# Fitting an antibody to the RNA polymerase delta subunit

A tyrosine on one of the target's helices sits between a hydrophobic patch and a more polar stretch of surface. The target is the HTH HARE-type domain of the probable DNA-directed RNA polymerase subunit delta from Bacillus cereus, and the binder is an antibody Fv. All structures and outcomes here are computed predictions, plausible but untested by experiment.

Target: CSMIEVVHSVLGDKKQATTFNELVQEIAQVLGLSQEQVNAKIAQFYTDLNIDGRFINLGENRWGLRSW

Starting design: VH: EVQLLESGGGLVQPGGSLRLSCAASGFTISDSLMSWVRQAPGKGLEWVSSIFWFWDYTYYADSVKGRFTISRDNSKNTLYLQMNSLRAEDTAVYYCARLPGGSGDDGGYDGVWGQGTTVTVSS VL: QAVLTQPASLSASPGASASLTCTLRSGISVGDYVIYWYQQKPGSPPQYLLRYKSDSNKQQGSGVPSRFSGSKDASANAGILLISGLQSEDEADYYCMILRDSEEVFGGGTKLTVL

Predicted starting complex, target first:
Amino acid sequence: CSMIEVVHSVLGDKKQATTFNELVQEIAQVLGLSQEQVNAKIAQFYTDLNIDGRFINLGENRWGLRSW
Amino acid sequence: EVQLLESGGGLVQPGGSLRLSCAASGFTISDSLMSWVRQAPGKGLEWVSSIFWFWDYTYYADSVKGRFTISRDNSKNTLYLQMNSLRAEDTAVYYCARLPGGSGDDGGYDGVWGQGTTVTVSS
Amino acid sequence: QAVLTQPASLSASPGASASLTCTLRSGISVGDYVIYWYQQKPGSPPQYLLRYKSDSNKQQGSGVPSRFSGSKDASANAGILLISGLQSEDEADYYCMILRDSEEVFGGGTKLTVL
């Protein structure tokens, strides 16, 4: 299960704006990532989120689904 | 107009040090993934290092780990590469670059490259 | 084994199409990555062309003609840059890149000649 698909599921469940930091924590928990793995992947994750049209940056680094 | 301008290159002996600068205009580097990419004479592109805006996470190619340090000064909108323990194989044009981003639906933004600054490591 | 492999050179006639491949190493699936494409002319810095992950997740660089497009060939495990209606100014080096574990990985580049 990819990081971006975990985010899609998390936002679908929460149905509210969620900070980037909270999304990173959710991904780490769901995928069982160590802190070292999180550090290595965090810029990758942001890049994937930033370019995916299903997600929208709502300001102050809070994210939601465009479908809302 | 979005622009990146590198400086600080030059001729240096093996084991020496140089600090490269990259001044950005037309956008804020604090919102972007910024990178240094180098190109040895007649060779392809080689990623060197990146700095991510969130908590200034840094990433390095294995060939430069422990010798190079990427940093930024957001008040000057400037990216830096401190290069220590230079070797002949570090000889290259060094480019500063911004990774493209944003979704197509929101009118994403282009990747941008500077003109490069030349580093020559030779006795 | 290189992470990304590009043929060193490719030739095509004006008005024809060129299909430039960027093949990922065995064990790394092209479906998982955004493929970034850059053009570099002699004496100049690289320039961003486009990125492609899927038909619903792609972006053309500003000012890049629509005759440049990205795609993937899953059976070949490769990203594809298609240049149709080749013009003499398309003669350049072309690089693909992926972001993998937050590191940029470039292919070796393809020198496109328009004869």

Numbering runs sequentially along each chain. Binder residues carry VH or VL, and all others belong to the target.

That tyrosine is Y46. At the start, CDR-H2 lays aromatic rings against it and against F20, I42 and A43. CDR-H3 reaches N50, while VL meets Q44 and I51.

## VH G102->Y

VH G102, in CDR-H3, only grazes N50 and I51. What happens when it becomes tyrosine?

The mutant comes out behind the start in the prediction and is dropped. The tyrosine rests against both residues and makes a backbone hydrogen bond to N50, but VH F52 leaves F20. A bulky residue may disturb the loop's fit.

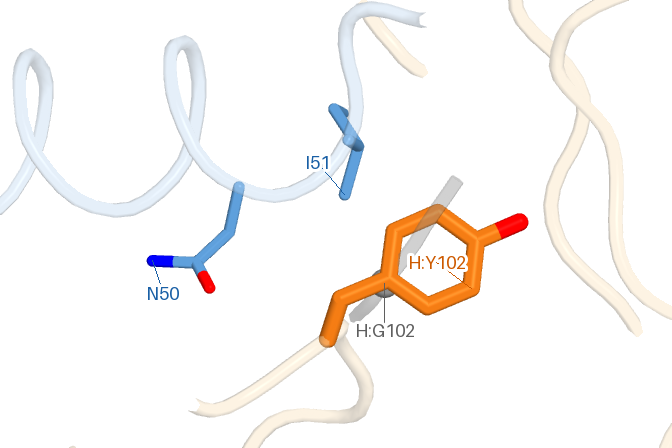
VH G102->Y, with the old residue in gray, the new one in orange, and target N50 and I51 in blue. Dashes in these pictures mark polar contacts in a single prediction; the text follows the consensus of the predictions, so the two can differ.

## VH Y109->N

VH Y109, also in CDR-H3, hydrogen-bonds to N50. How does a smaller asparagine fare?

It comes out far ahead in the prediction, giving a new best design so far. The asparagine hardly reaches N50, but framework residue VL R51 now bonds to it, and the VH G104 backbone bonds to target N57. Removing the ring probably lets these neighbors settle closer.

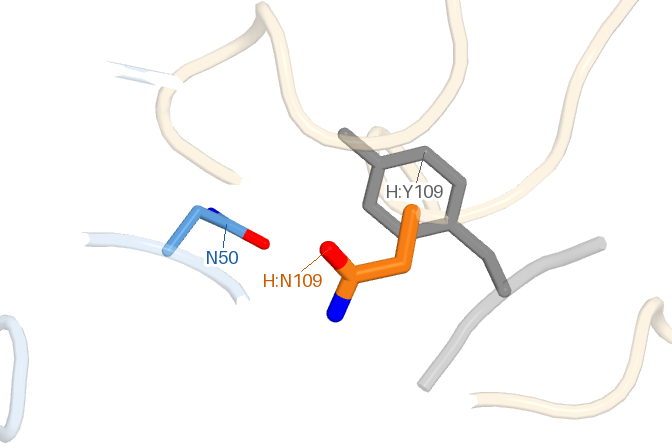
VH Y109->N beside target N50.

## VH D106->P

VH D106 in CDR-H3, having lost its initial salt bridge to R66, has no lasting target contact. What does proline do here?

The prediction puts it behind the best design so far, so aspartate stays. Proline finds no partner either, and the bonds from VH G104 and VL R51 disappear while others form. Its rigid ring may redirect the loop.

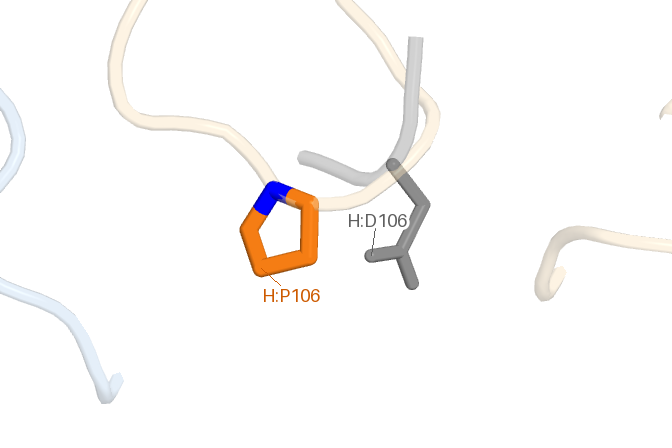
VH D106->P, with no target residue near enough to show.

## VL N57->R

VL N57, in CDR-L2, lies against I51 and D52 and hydrogen-bonds to the G53 backbone. How does positively charged arginine compare?

This mutant comes out behind in the prediction and is set aside. Arginine forms a salt bridge with D52, but gives up the G53 bond and approaches the positive R54. Those costs may outweigh the attraction in this setting.

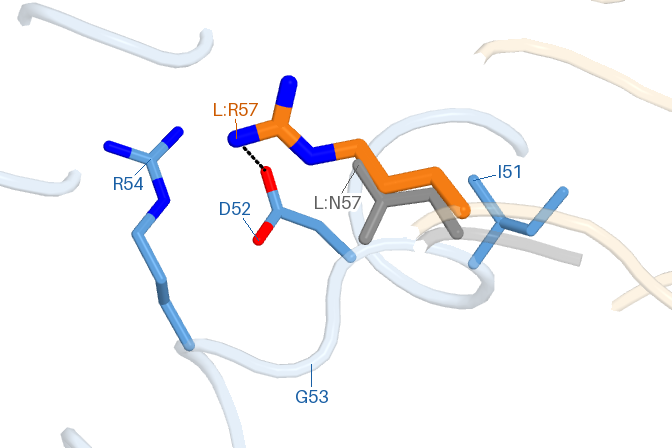
VL N57->R among target I51, D52, G53 and R54.

## VH F52->L

VH F52, in CDR-H2, presses against I42, A43 and Y46. What follows if leucine replaces it?

Leucine comes out behind in the prediction, and phenylalanine remains. The new side chain touches the same residues, but neighboring VH W53 loses Y46 and N61. The flat ring may help position the rest of the loop.

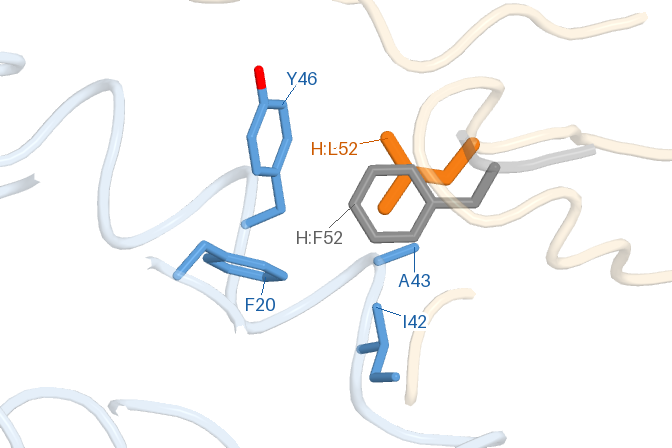
VH F52->L facing target F20, I42, A43 and Y46.

## VL Y36->N

VL Y36, in CDR-L1, just brushes T47. Does changing it to asparagine matter?

The mutant comes out ahead in the prediction and is carried forward. Asparagine makes no lasting target contact, and VH Y59 slips off A40, so the contacts do not explain the gain.

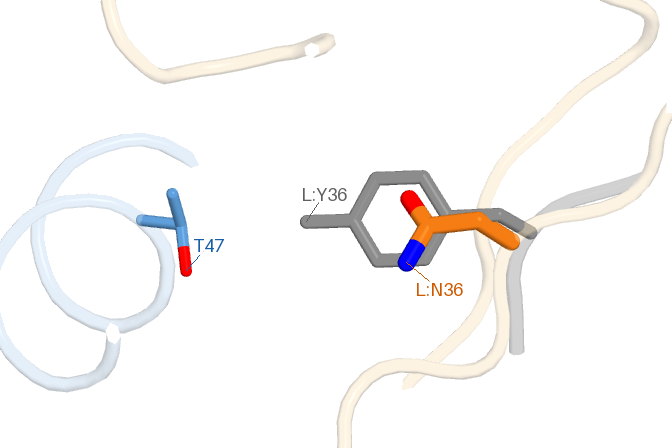
VL Y36->N near target T47.

## VH F52->L with VL N36 in place

VH F52 now touches F20 as well as I42, A43 and Y46. How does leucine do in this background?

It lands far behind in the prediction and is discarded. Leucine reaches only I42 and Y46, while VH W53 loses F20, Y46 and N61. The phenylalanine again seems to support packing beyond its own.

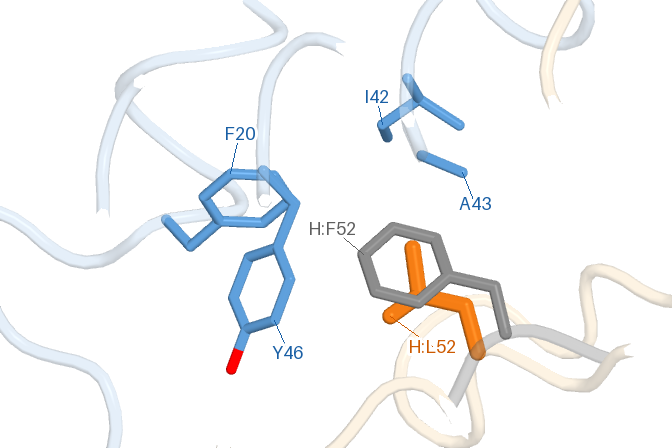
VH F52->L with target F20, I42, A43 and Y46.

## VL R100->D

VL R100, in CDR-L3, makes only glancing contact with Q44. What does reversing its charge with aspartate do?

The two designs come out about level in the prediction, and arginine stays. Aspartate touches Q44 just as lightly, which suggests that charge matters little here.

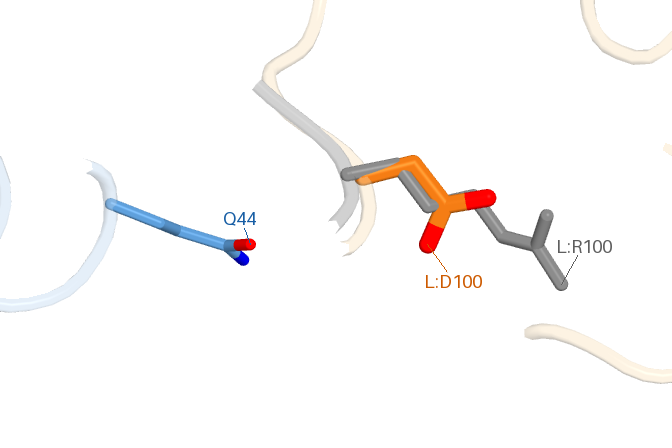
VL R100->D beside target Q44.

## VH D106->P, VL N57->R and VL R100->D

VH D106 has no stable partner, VL N57 contacts I51, D52 and G53, and VL R100 skims Q44. What if they become proline, arginine and aspartate together?

The combination comes out behind in the prediction and is not kept. Proline stays off the target, arginine pairs with D52 close to R54, and aspartate skims Q44. VH G104 loses its bond to target N57, which may contribute, though no single mutation can be blamed.

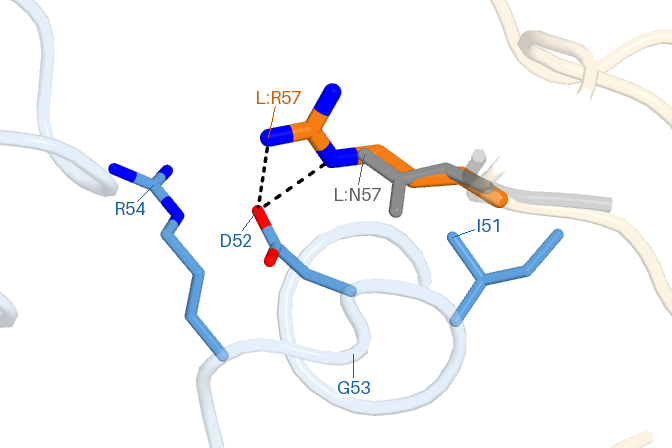
VL N57->R with target I51, D52, G53 and R54.

## VH G101->T

VH G101, in CDR-H3, lightly touches Y46, T47 and N50. How does a branched threonine fare in its place?

In the prediction it falls far behind, so glycine stays. Threonine leans on Y46, but the loop's backbone bonds rearrange, and VL loses hydrogen bonds to G53 and Q44. The loop probably needs glycine's small size or flexibility here.

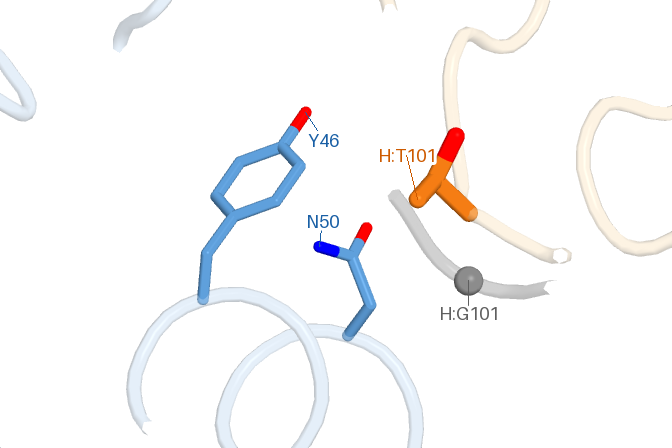
VH G101->T near target Y46 and N50.

## VH G102->S, VH D106->P and VL N57->R

VH G102 now grazes Y46 and T47, VH D106 remains unpartnered, and VL N57 meets I51, D52 and G53. What comes of serine, proline and arginine at these positions?

This mutant comes out slightly ahead in the prediction, and all three mutations are carried forward. Serine scarcely touches Y46, proline now rests on target N57 and G59, and arginine bridges to D52, still near R54. Proline and arginine each fell behind earlier, so serine may help the loop seat the proline, but it is never tested alone.

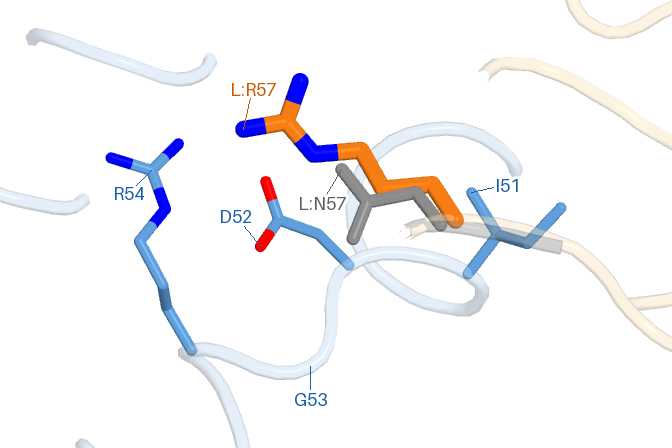
VL N57->R against target I51, D52, G53 and R54.

## VH W53->H, VH S102->L and VH S103->Y

VH W53 in CDR-H2 covers F20, Y46 and N61. In CDR-H3, VH S102 brushes Y46 and VH S103 makes a backbone bond to it. How do histidine, leucine and tyrosine compare?

They come out far behind in the prediction, and none is kept. Histidine touches and hydrogen-bonds to Y46, leucine makes only faint contacts, and tyrosine makes a backbone bond to N50. The antibody shifts on the target, and VH F52 loses I42 and Y46. Added bulk in CDR-H3 is one possible cause, though the mutations cannot be separated.

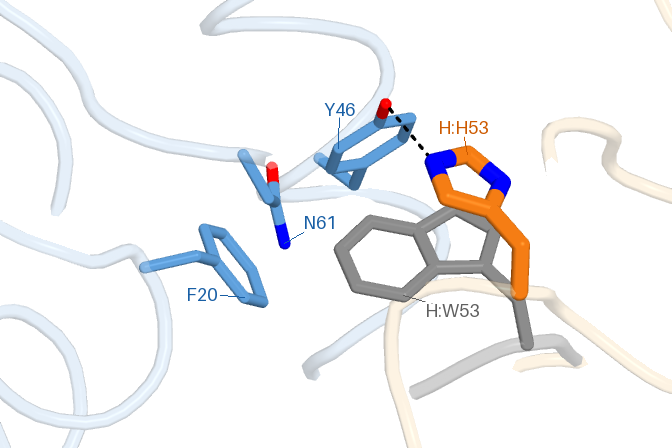
VH W53->H beside target F20, Y46 and N61.

## VH W53->I

What if VH W53, lying across F20, Y46 and N61, changes alone to isoleucine?

The prediction is about even, and tryptophan is retained. Isoleucine has no stable target contact, but VH F52 picks up F20 and VH F54 picks up N61. Neighboring rings appear to compensate.

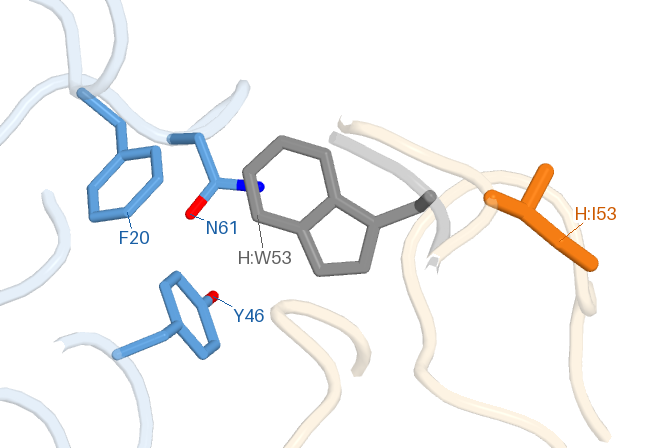
VH W53->I near target F20, Y46 and N61.

## VH Y57->A

VH Y57, in CDR-H2, hydrogen-bonds to Q35 and rests on N39 and I42. What does trimming it to alanine do?

The mutant comes out roughly level in the prediction, and tyrosine stays. Alanine loses those contacts, while VH W55 settles against V24, V38 and N39, perhaps making up the difference.

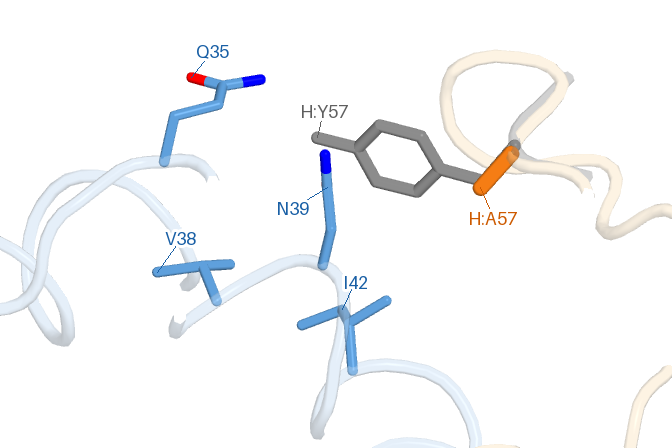
VH Y57->A with target Q35, V38, N39 and I42.

## VL R57->F

VL R57 lies on I51 and forms a salt bridge with D52, close to R54. How does uncharged phenylalanine do?

It comes out far behind in the prediction, leaving arginine in place. The ring covers I51, D52 and G53, but the salt bridge goes, as do CDR-H3 backbone bonds to Y46 and target N57. Asparagine and arginine both make polar bonds here, so this charged edge probably suits a polar partner.

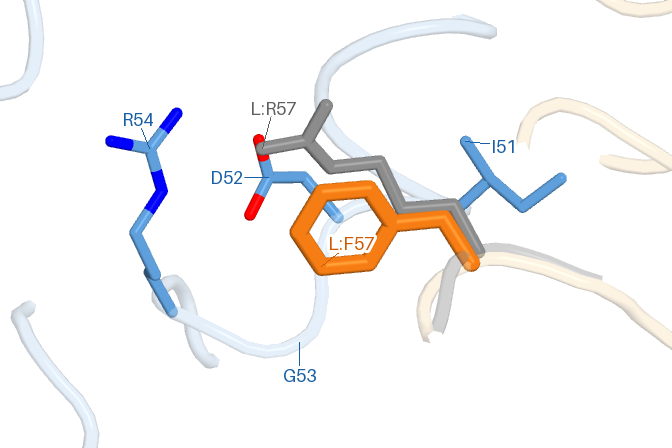
VL R57->F among target I51, D52, G53 and R54.

## VH F52->L, VH W53->G and VH Y57->V

VH F52 touches I42, A43 and Y46, VH W53 covers F20, Y46 and N61, and VH Y57 meets Q35, N39 and I42. What happens with leucine, glycine and valine instead?

The mutant comes out behind in the prediction and is dropped. Leucine keeps only Y46, valine keeps only N39, and glycine has no lasting contact. Losing several rings likely leaves too little to cover the patch, although leucine alone also fell behind in earlier designs.

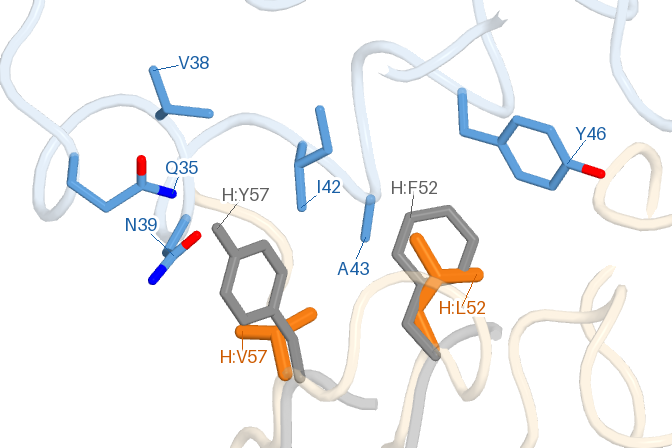
VH F52->L and VH Y57->V with target Q35, V38, N39, I42, A43 and Y46.

## The resulting design and what the target wants

The best design overall carries VH G102->S, VH D106->P, VH Y109->N, VL Y36->N and VL N57->R. It comes out far ahead of the start in the prediction, and its interface is modelled with confidence.

Final design: VH: EVQLLESGGGLVQPGGSLRLSCAASGFTISDSLMSWVRQAPGKGLEWVSSIFWFWDYTYYADSVKGRFTISRDNSKNTLYLQMNSLRAEDTAVYYCARLPGSSGDPGGNDGVWGQGTTVTVSS VL: QAVLTQPASLSASPGASASLTCTLRSGISVGDYVINWYQQKPGSPPQYLLRYKSDSRKQQGSGVPSRFSGSKDASANAGILLISGLQSEDEADYYCMILRDSEEVFGGGTKLTVL

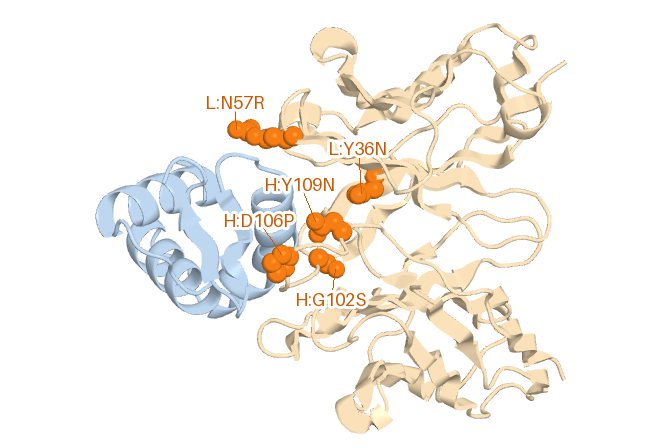
The whole final complex, with the target in pale blue, the binder in pale orange and the changed side chains as orange spheres.

The predictions favor an aromatic CDR-H2 over F20, I42, A43 and Y46. Phenylalanine is consistently preferred to leucine at VH 52, with VH F54 packing alongside, whereas VH W53->I and VH Y57->A are each tolerated alone. VH Y59 and CDR-L3 hold the helix around N39 to Q44.

In CDR-H3, they favor compact residues that let the backbone bond to Y46 and target N57: glycine at VH 101, glycine or serine at VH 102, and asparagine at VH 109, which finally joins VL R51 in bonding to N50. In VL, asparagine is preferred to tyrosine at position 36, and position 57 suits a polar side chain facing D52. VH P106 and VL R57 come out ahead only together with VH S102, and then slightly.

The predictions argue against bulk at VH 101 and VH 102, removing the ring at VH 52, and a hydrophobic ring at VL 57, even where the new side chain itself touches more of the target.